# Editing a minibinder against a Flavobacterium SnoaL-like protein

The target is a SnoaL-like domain-containing protein from Flavobacterium.

Target sequence: MDDEDLRTKRVVETFLEQLGNKDPEKIASCFAENIDWYIFESPKFPWTGRRTKRSDVAVVFKTLFSYFVENKDKFLLDSFIIDGNEAAIFAQLGRRFKNSDKDFLMYIAIHFKVENGKISKFYLYEQTPILEKAYE

Starting binder: MRRLRPNSAGMFMGDDLEELEAYLRRLVERGRLTPEEAREILEAARRRFEEKGEQIVVFIRFD

Computed backbone of the complex, before any changes:
């Protein structure tokens, strides 16, 4: 793994650790000031869709975490692929909605780009129908 | 020069030691961990889970 690959790997690993800690401001600190951001959009979930600023990221995760029971998350990392300043993860993600008390487990993929030690691109591909069904 | 590996890390979050064991077994089957490494990780997670009752979080870095 060359130096650029290692820098990319380290940035994404730090993000995954902060995501697991569920601190919106620490998660946001992993991102560049200006970002190319997309979470597969659902009209039911205000945290989804496009964003452009680091300051949006903390709000996204604060909103997202407000929908879910804190201690019922599941995350299983299946693959972590790195090529230069780009990375992709493939995983299973599960949470429990506070409103319905229903669990879900879905496949996700995330495409990252890393620039100047920060994430500048974050595209989350997810199974929106599974998420919407669990919410009601 | 070292080529990029398809699976550069492992991560598990959950509240079920049987699910963790199954996850670690898959990593062994894929050649990412030895059986001994998987047993050590599971035992450490079991102790922490039984002592504290907190959600299981395991992060594994592959070289």
């Amino acid at each position: 793994m060359d130096d650029e690959d290692l820098r990319t790997k380290r940035v994404v690993e730090t993000f995954l650790e902060q995501l697991g800690n569920k601190d919106p401001e620490k998660i946001a600190s992993c991102f560049a000031e200006n970002i190319d951001w997309y979470i597969f959009e659902s009209p039911k979930f205000p945290w989804t869709g496009r964003r452009t600023k680091r300051s949006d990221v903390a709000v996204v995760f604060k909103t997202l975490f407000s929908y879910f029971v804190e201690n019922k998350d599941k995350f299983l990392l299946d693959s972590f692929i790195i090529d230069g300043n780009e990375a992709a993860i493939f995983a299973q993600l599960g949470r429990r909605f506070k409103n319905s008390d229903k669990d879900f487990l879905m496949y996700i993929a995330i495409h990252f780009k890393v620039e100047n030690g920060k994430i500048s691109k974050f595209y989350l591909y997810e199974q929106t129908p599974i998420l919407e069904k669990a919410y009601e | 020069m070292r080529r990029l590996r398809p699976n550069s890390a492992g991560m598990f979050m959950g509240d079920d030691l049987e699910e963790l064991e199954a996850y670690l077994r898959r990593l062994v089957e894929r050649g990412r961990l030895t059986p001994e490494e998987a047993r050590e990780i599971l035992e450490a997670a079991r102790r922490r889970f039984e002592e504290k009752g907190e959600q299981i979080v395991v992060f594994i870095r592959f070289d």

All structures and binding effects here are computed, and none has been tested by experiment.

## The binder's terminal loops

Trial 1 makes Asn7Pro and Phe62Leu in the binder, and predicted binding is essentially unchanged. Asn7 grazes target Asp78, Ser79 and Phe80, whereas proline rests against target Met1. Position 62 hydrogen-bonds to target Lys9 through its backbone, which leucine does too. The starting design remains the running best.

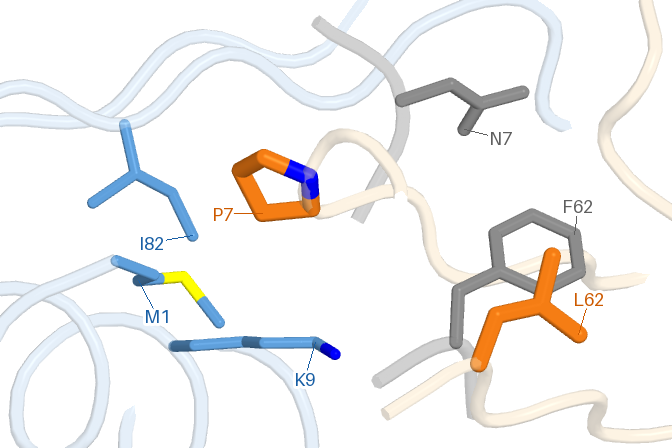
Asn7Pro and Phe62Leu near target Met1, Lys9 and Ile82, overlaid on the new pose with old side chains gray, new ones orange and target residues blue. These views use one predicted model apiece and draw its polar contacts as dashes; a bond that most other predictions lack is treated as absent in the text.

In trial 2, Arg2Trp and Arg3Tyr are expected to hurt. Neither loop position holds a lasting target contact, whether charged or aromatic. Binder Phe59 loses its packing against target Glu13, but that also happens in trial 1, so the contacts leave this result unexplained. Both arginines stay.

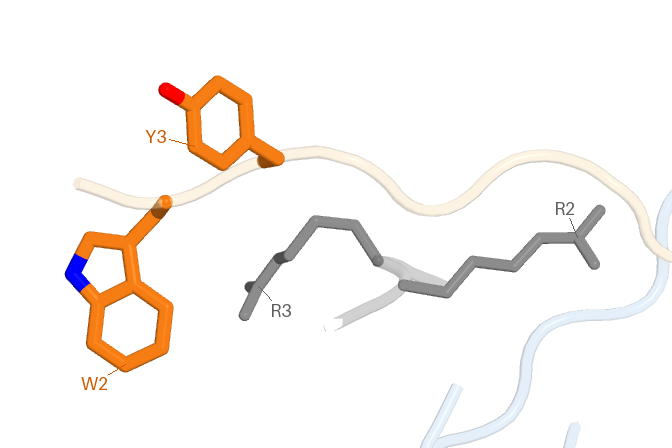
Arg2Trp and Arg3Tyr overlaid on the new pose, with no target residue near enough to draw.

## The paired strand and its surroundings

Trial 3 combines Ala9Ser and Met13Ile, which are predicted to strengthen binding. Both sit in the binder's first strand. Ser9 keeps the packing against target Phe80 and adds a hydrogen bond to target Glu13. Ile13 gives up methionine's contact with target Gly20, but still lies against target Asp73 and Phe75 and pairs with the Phe75 backbone. The added bond or isoleucine's preference for strands could account for the gain. This becomes the running best.

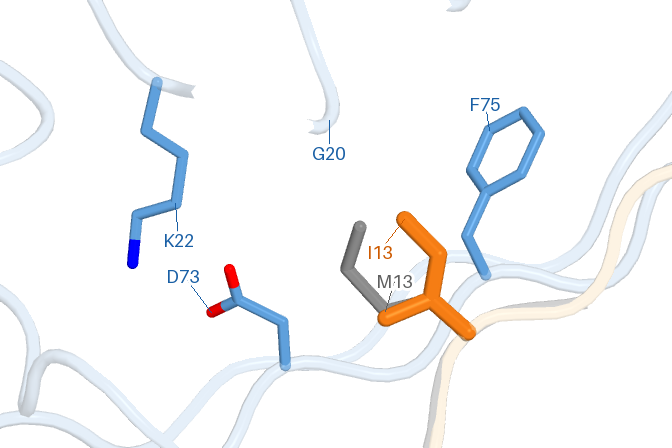
Met13Ile beside target Gly20, Lys22, Asp73 and Phe75.

Ile13Asn and Arg30Asn, in trial 4, are predicted to weaken binding severely and are dropped. The variant cannot be placed reliably on the target, so its contacts are unknown. Asparagine plausibly suits target Phe75 less than a hydrophobic residue does, and may be too short to reach from the binder's first helix to the backbone of target Asp78, as Arg30 does.

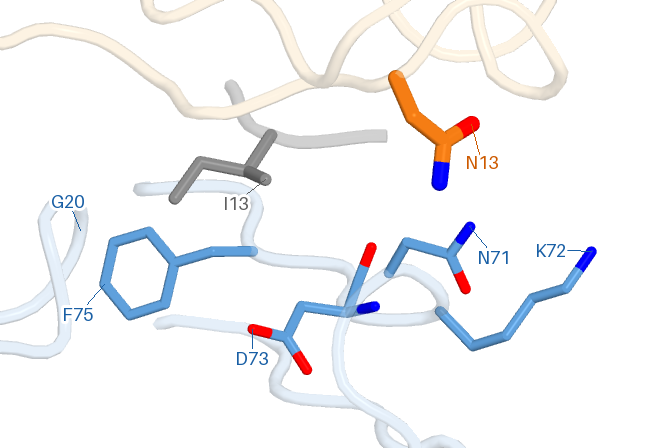
Ile13Asn superimposed on the earlier pose, near target Gly20, Asp73 and Phe75.

Trial 5 tries Met11Arg and Ile13Leu, a pair expected to hurt greatly. Both strand positions keep their packing partners and backbone bonds, but position 11 now brings a charge among target Leu16, Phe75 and Leu77. Elsewhere, binder Ser9, Phe59 and Arg61 lose packing, and Arg61 approaches the like charge of target Lys9. Arginine in a hydrophobic patch is a likely cause, though leucine's lower strand preference may contribute. Neither edit is kept.

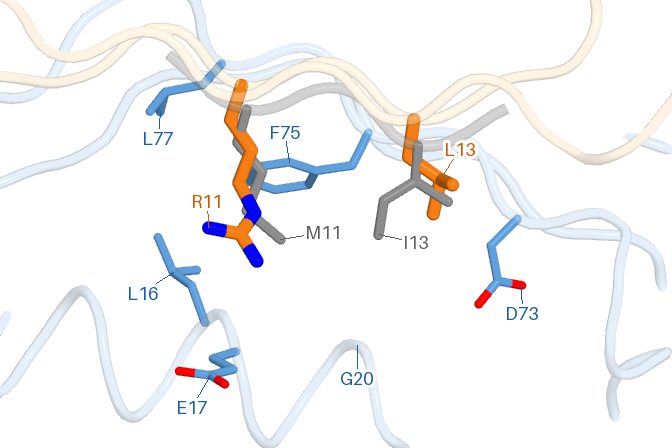
Met11Arg and Ile13Leu among target Leu16, Asp73, Phe75 and Leu77.

With Arg5Phe and Arg61His, trial 6 leaves predicted binding about level. Loop position 5 has no stable target partner in either form. On the second strand, Arg61's salt bridges to target Glu13 and Glu17 give way to histidine hydrogen bonds with target Lys9 and Glu13, while binder Arg30 gains one to target Ser79. These polar exchanges may roughly cancel, and the running best stands.

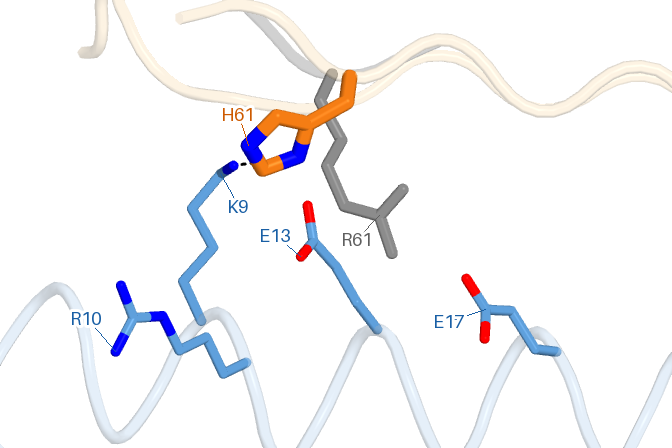
Arg61His with target Lys9, Arg10, Glu13 and Glu17.

Trial 7, Asn7Leu with Ser9Ala, is expected to make little difference and is not adopted. Leucine settles against target Ser79 and Phe80, replacing asparagine's faint contacts. Alanine keeps target Phe80 but loses the hydrogen bond to target Glu13. Either that bond matters little or the new packing offsets its loss.

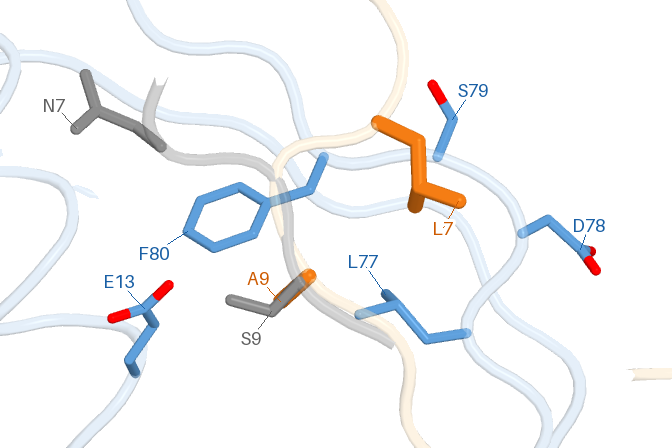
Asn7Leu and Ser9Ala overlaid on the new pose, near target Glu13, Ser79 and Phe80.

## The polar rim

Phe12Met and Asp15Arg are predicted to weaken binding sharply in trial 8. Met12 still meets target Leu76, though without a broad ring. In the following loop, Asp15's salt bridge to target Lys72 disappears. Arginine packs against Lys72, bonds to its backbone and pairs with target Asp103, but also lies near the positive target Lys74 and Arg96. Repulsion and the missing ring may both count, and the edits are discarded.

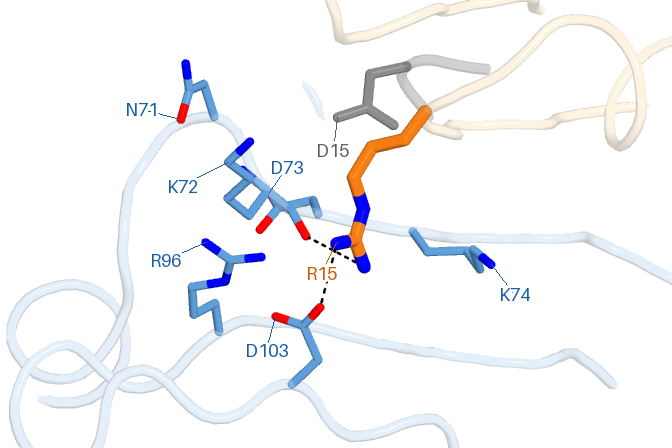
Asp15Arg among target Lys72, Lys74, Arg96 and Asp103.

Trial 9 introduces Arg30Leu and Gln55Asp, which are expected to hurt. Leucine's side chain cannot make arginine's hydrogen bond to the backbone of target Asp78. Loop residue 55 still touches target Asn71, but loses its bonds to the backbone of target Asn71 and Asp73, perhaps because aspartate lacks glutamine's hydrogen-bond donor. The running best is unchanged.

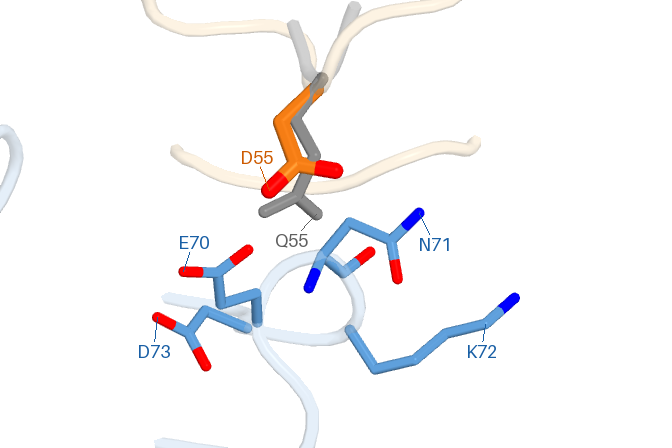
Gln55Asp beside target Glu70, Asn71, Lys72 and Asp73.

## The central strand and its flanking contacts

In trial 10, Asn7Leu and Gly10Ala are expected to help. The contacts offer little explanation: Leu7 only brushes target Phe80, and strand position 10 only brushes target Leu77, before and after. Replacing a flexible glycine may steady the strand, but Gly10Ala is not tested alone. Both edits join the running best.

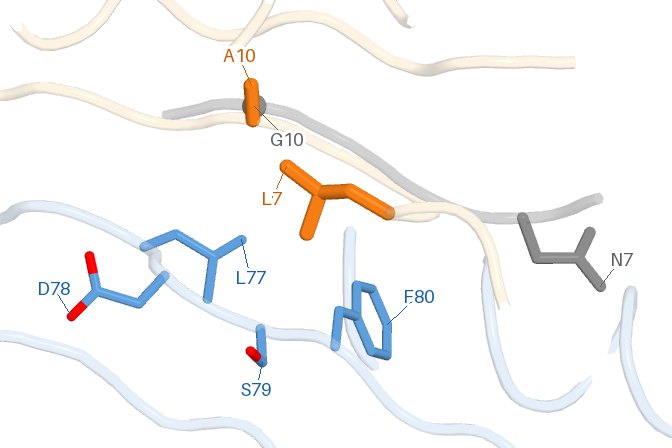
Asn7Leu and Gly10Ala overlaid on the new pose, along target Leu77, Asp78, Ser79 and Phe80.

Trial 11 pairs Phe12Thr with Phe62Trp and is predicted to weaken binding greatly. No dependable model of the complex emerges. Threonine may be too small to cover target Leu76 as Phe12 does, and tryptophan's bulk could disturb the backbone bond from position 62 to target Lys9. Both phenylalanines remain.

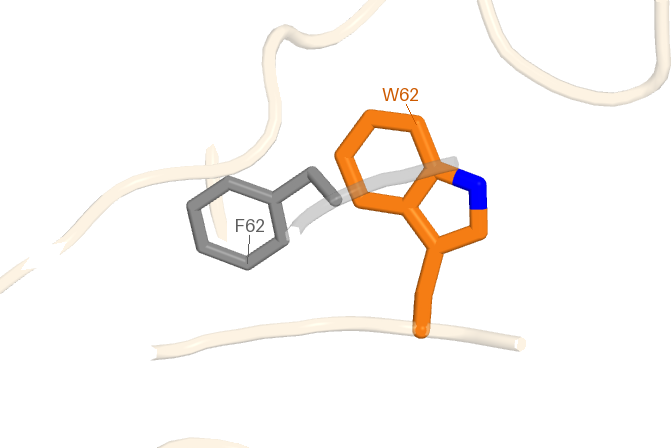
Phe62Trp superimposed on the earlier pose, with no target residue within drawing range.

Met11Gln and Arg30Tyr, the edits of trial 12, are expected to hurt and are set aside. Gln11 retains the backbone pairing and its contacts with target Phe75 and Leu77, but loses target Leu16, suggesting that a polar amide fills this patch less well. Tyr30 loses the bond to the backbone of target Asp78. A new salt bridge from binder Arg26 to that aspartate apparently does not compensate.

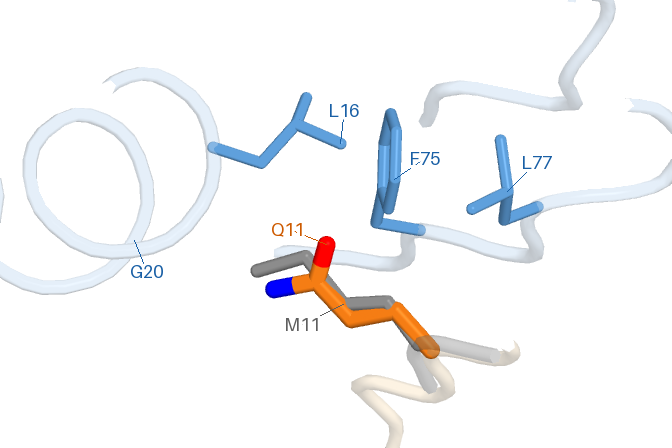
Met11Gln facing target Leu16, Gly20, Phe75 and Leu77.

For trial 13, Arg5Ala and Phe59Leu are predicted to weaken binding. Position 5 again has no lasting contact. Phe59, on the second strand, lies across Glu13 and Glu17 of the target helix, while leucine reaches only Glu17. The smaller surface may matter, though the Glu13 contact also vanishes in trial 1 without a net cost. Neither edit carries forward.

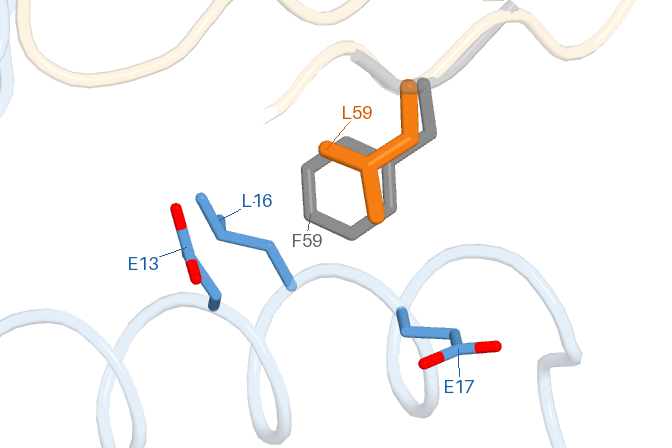
Phe59Leu against target Glu13, Leu16 and Glu17.

Trial 14 makes Tyr23Glu and Gln55Ser, which are expected to hurt badly. From the first helix, Tyr23 covers target Leu76 and Leu77 and hydrogen-bonds to the Leu77 backbone; glutamate keeps only the Leu76 contact. Ser55 still bonds to the backbone of target Asn71, but loses glutamine's packing and its bond to target Asp73. Binder Phe12 and Arg30 also lose their contacts, suggesting a wider loosening, despite a new salt bridge from binder Asp15 to target Lys74. The running best holds.

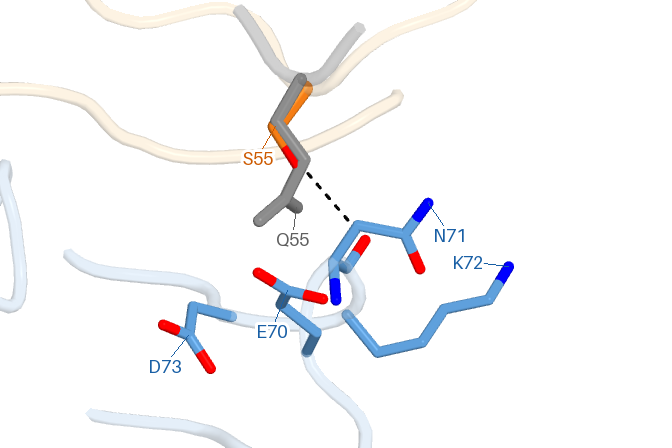
Gln55Ser next to target Glu70, Asn71, Lys72 and Asp73.

Met11Leu and Ile13Asp are predicted to weaken binding drastically in trial 15 and are rejected. The variant's placement is too uncertain to assign contacts. Leucine preserves hydrophobic character, so suspicion falls more on aspartate, a poor strand former that would put negative charge beside target Asp73 and Phe75. The two effects cannot be separated here.

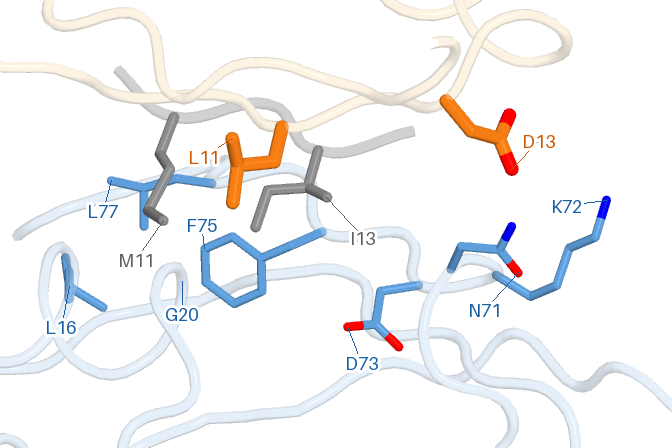
Met11Leu and Ile13Asp superimposed on the earlier pose, near target Leu16, Asp73, Phe75 and Leu77.

## The loop near target Phe80 and the adjoining strand

Trial 16 brings Ser8Ala and Arg32Ala, which together are predicted to strengthen binding. Ala8 sits against target Lys9 and Phe80 just as serine does, and loop position 32 has no persistent partner either way. Binder Gln55 even loses its packing against target Lys72, so the contacts do not explain the gain. A methyl group may simply suit the Phe80 ring better than a hydroxyl. The variant becomes the running best.

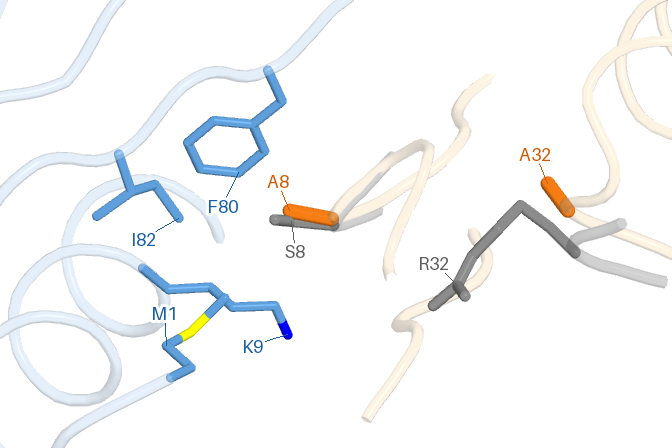
Ser8Ala and Arg32Ala, shown with target Met1, Lys9, Phe80 and Ile82.

In trial 17, Leu7Met and Phe12Met are expected to hurt. Leu7 now rests on target Ser79 in the running best, whereas methionine only skims target Leu77 through Phe80. Met12 likewise turns packing against target Leu76 into a glancing contact. The flexible side chains seem to seat less firmly, and both edits are dropped.

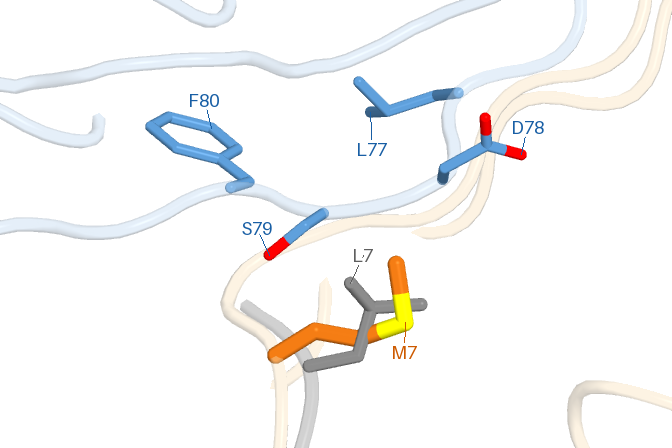
Leu7Met along target Leu77, Asp78, Ser79 and Phe80.

Ser9Thr and Gly14Asp, in trial 18, are predicted to weaken binding severely and are not kept. Without a trustworthy bound structure, the cause is uncertain. Threonine's extra methyl could crowd the site by target Glu13 and Phe80. Gly14 lightly touches target Asp73, so aspartate there could add repulsion or strain the backbone.

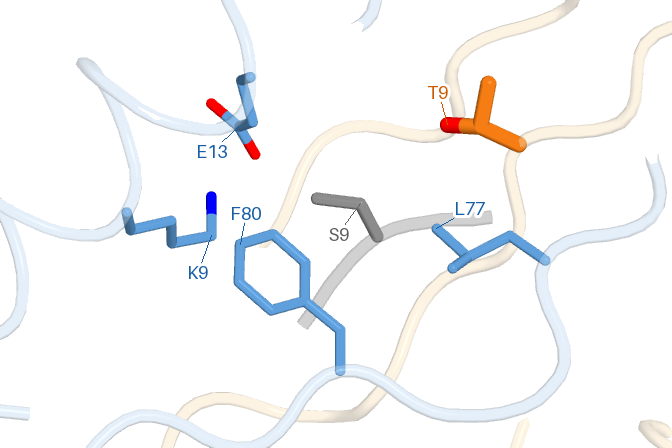
Ser9Thr superimposed on the earlier pose, near target Lys9, Glu13, Leu77 and Phe80.

## The whole interface

The overall best is the design from trial 16, carrying Asn7Leu, Ser8Ala, Ala9Ser, Gly10Ala, Met13Ile and Arg32Ala. Together these are predicted to strengthen binding greatly over the start, and the interface is modelled with confidence.

Final binder: MRRLRPLASAMFIGDDLEELEAYLRRLVERGALTPEEAREILEAARRRFEEKGEQIVVFIRFD

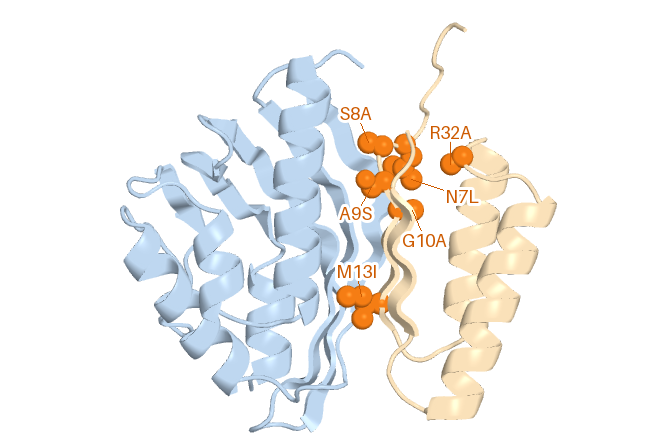
The final complex, with the target pale blue, the binder pale orange and side chains that differ from the start as orange spheres.

The predictions favor a binder strand that pairs with the backbone of target Phe75 and Leu77 and covers the nearby hydrophobic surface. That means methionine at binder position 11 against target Leu16, Phe75 and Leu77, a branched hydrophobic isoleucine at 13, and the aromatic Phe12 and Tyr23 over target Leu76. Near target Phe80, they favor binder Leu7 followed by the small Ala8, Ser9 and Ala10.

Around this core, the models favor acidic binder residues at 15 and 19 opposite target Lys72 and Lys74, and the long hydrogen-bond donors Arg30 and Gln55 reaching the target backbone. Binder Phe59 and Arg61 meet Glu13 and Glu17 on the target helix, with histidine apparently tolerated at 61.

The predictions argue against polar or charged side chains at binder positions 11 and 13, removing the rings at 12, 23 or 59, reversing the charge at 15, replacing the donors at 30 and 55, and enlarging 9 and 14 together. Because every trial changes two residues, each single-position preference remains an inference.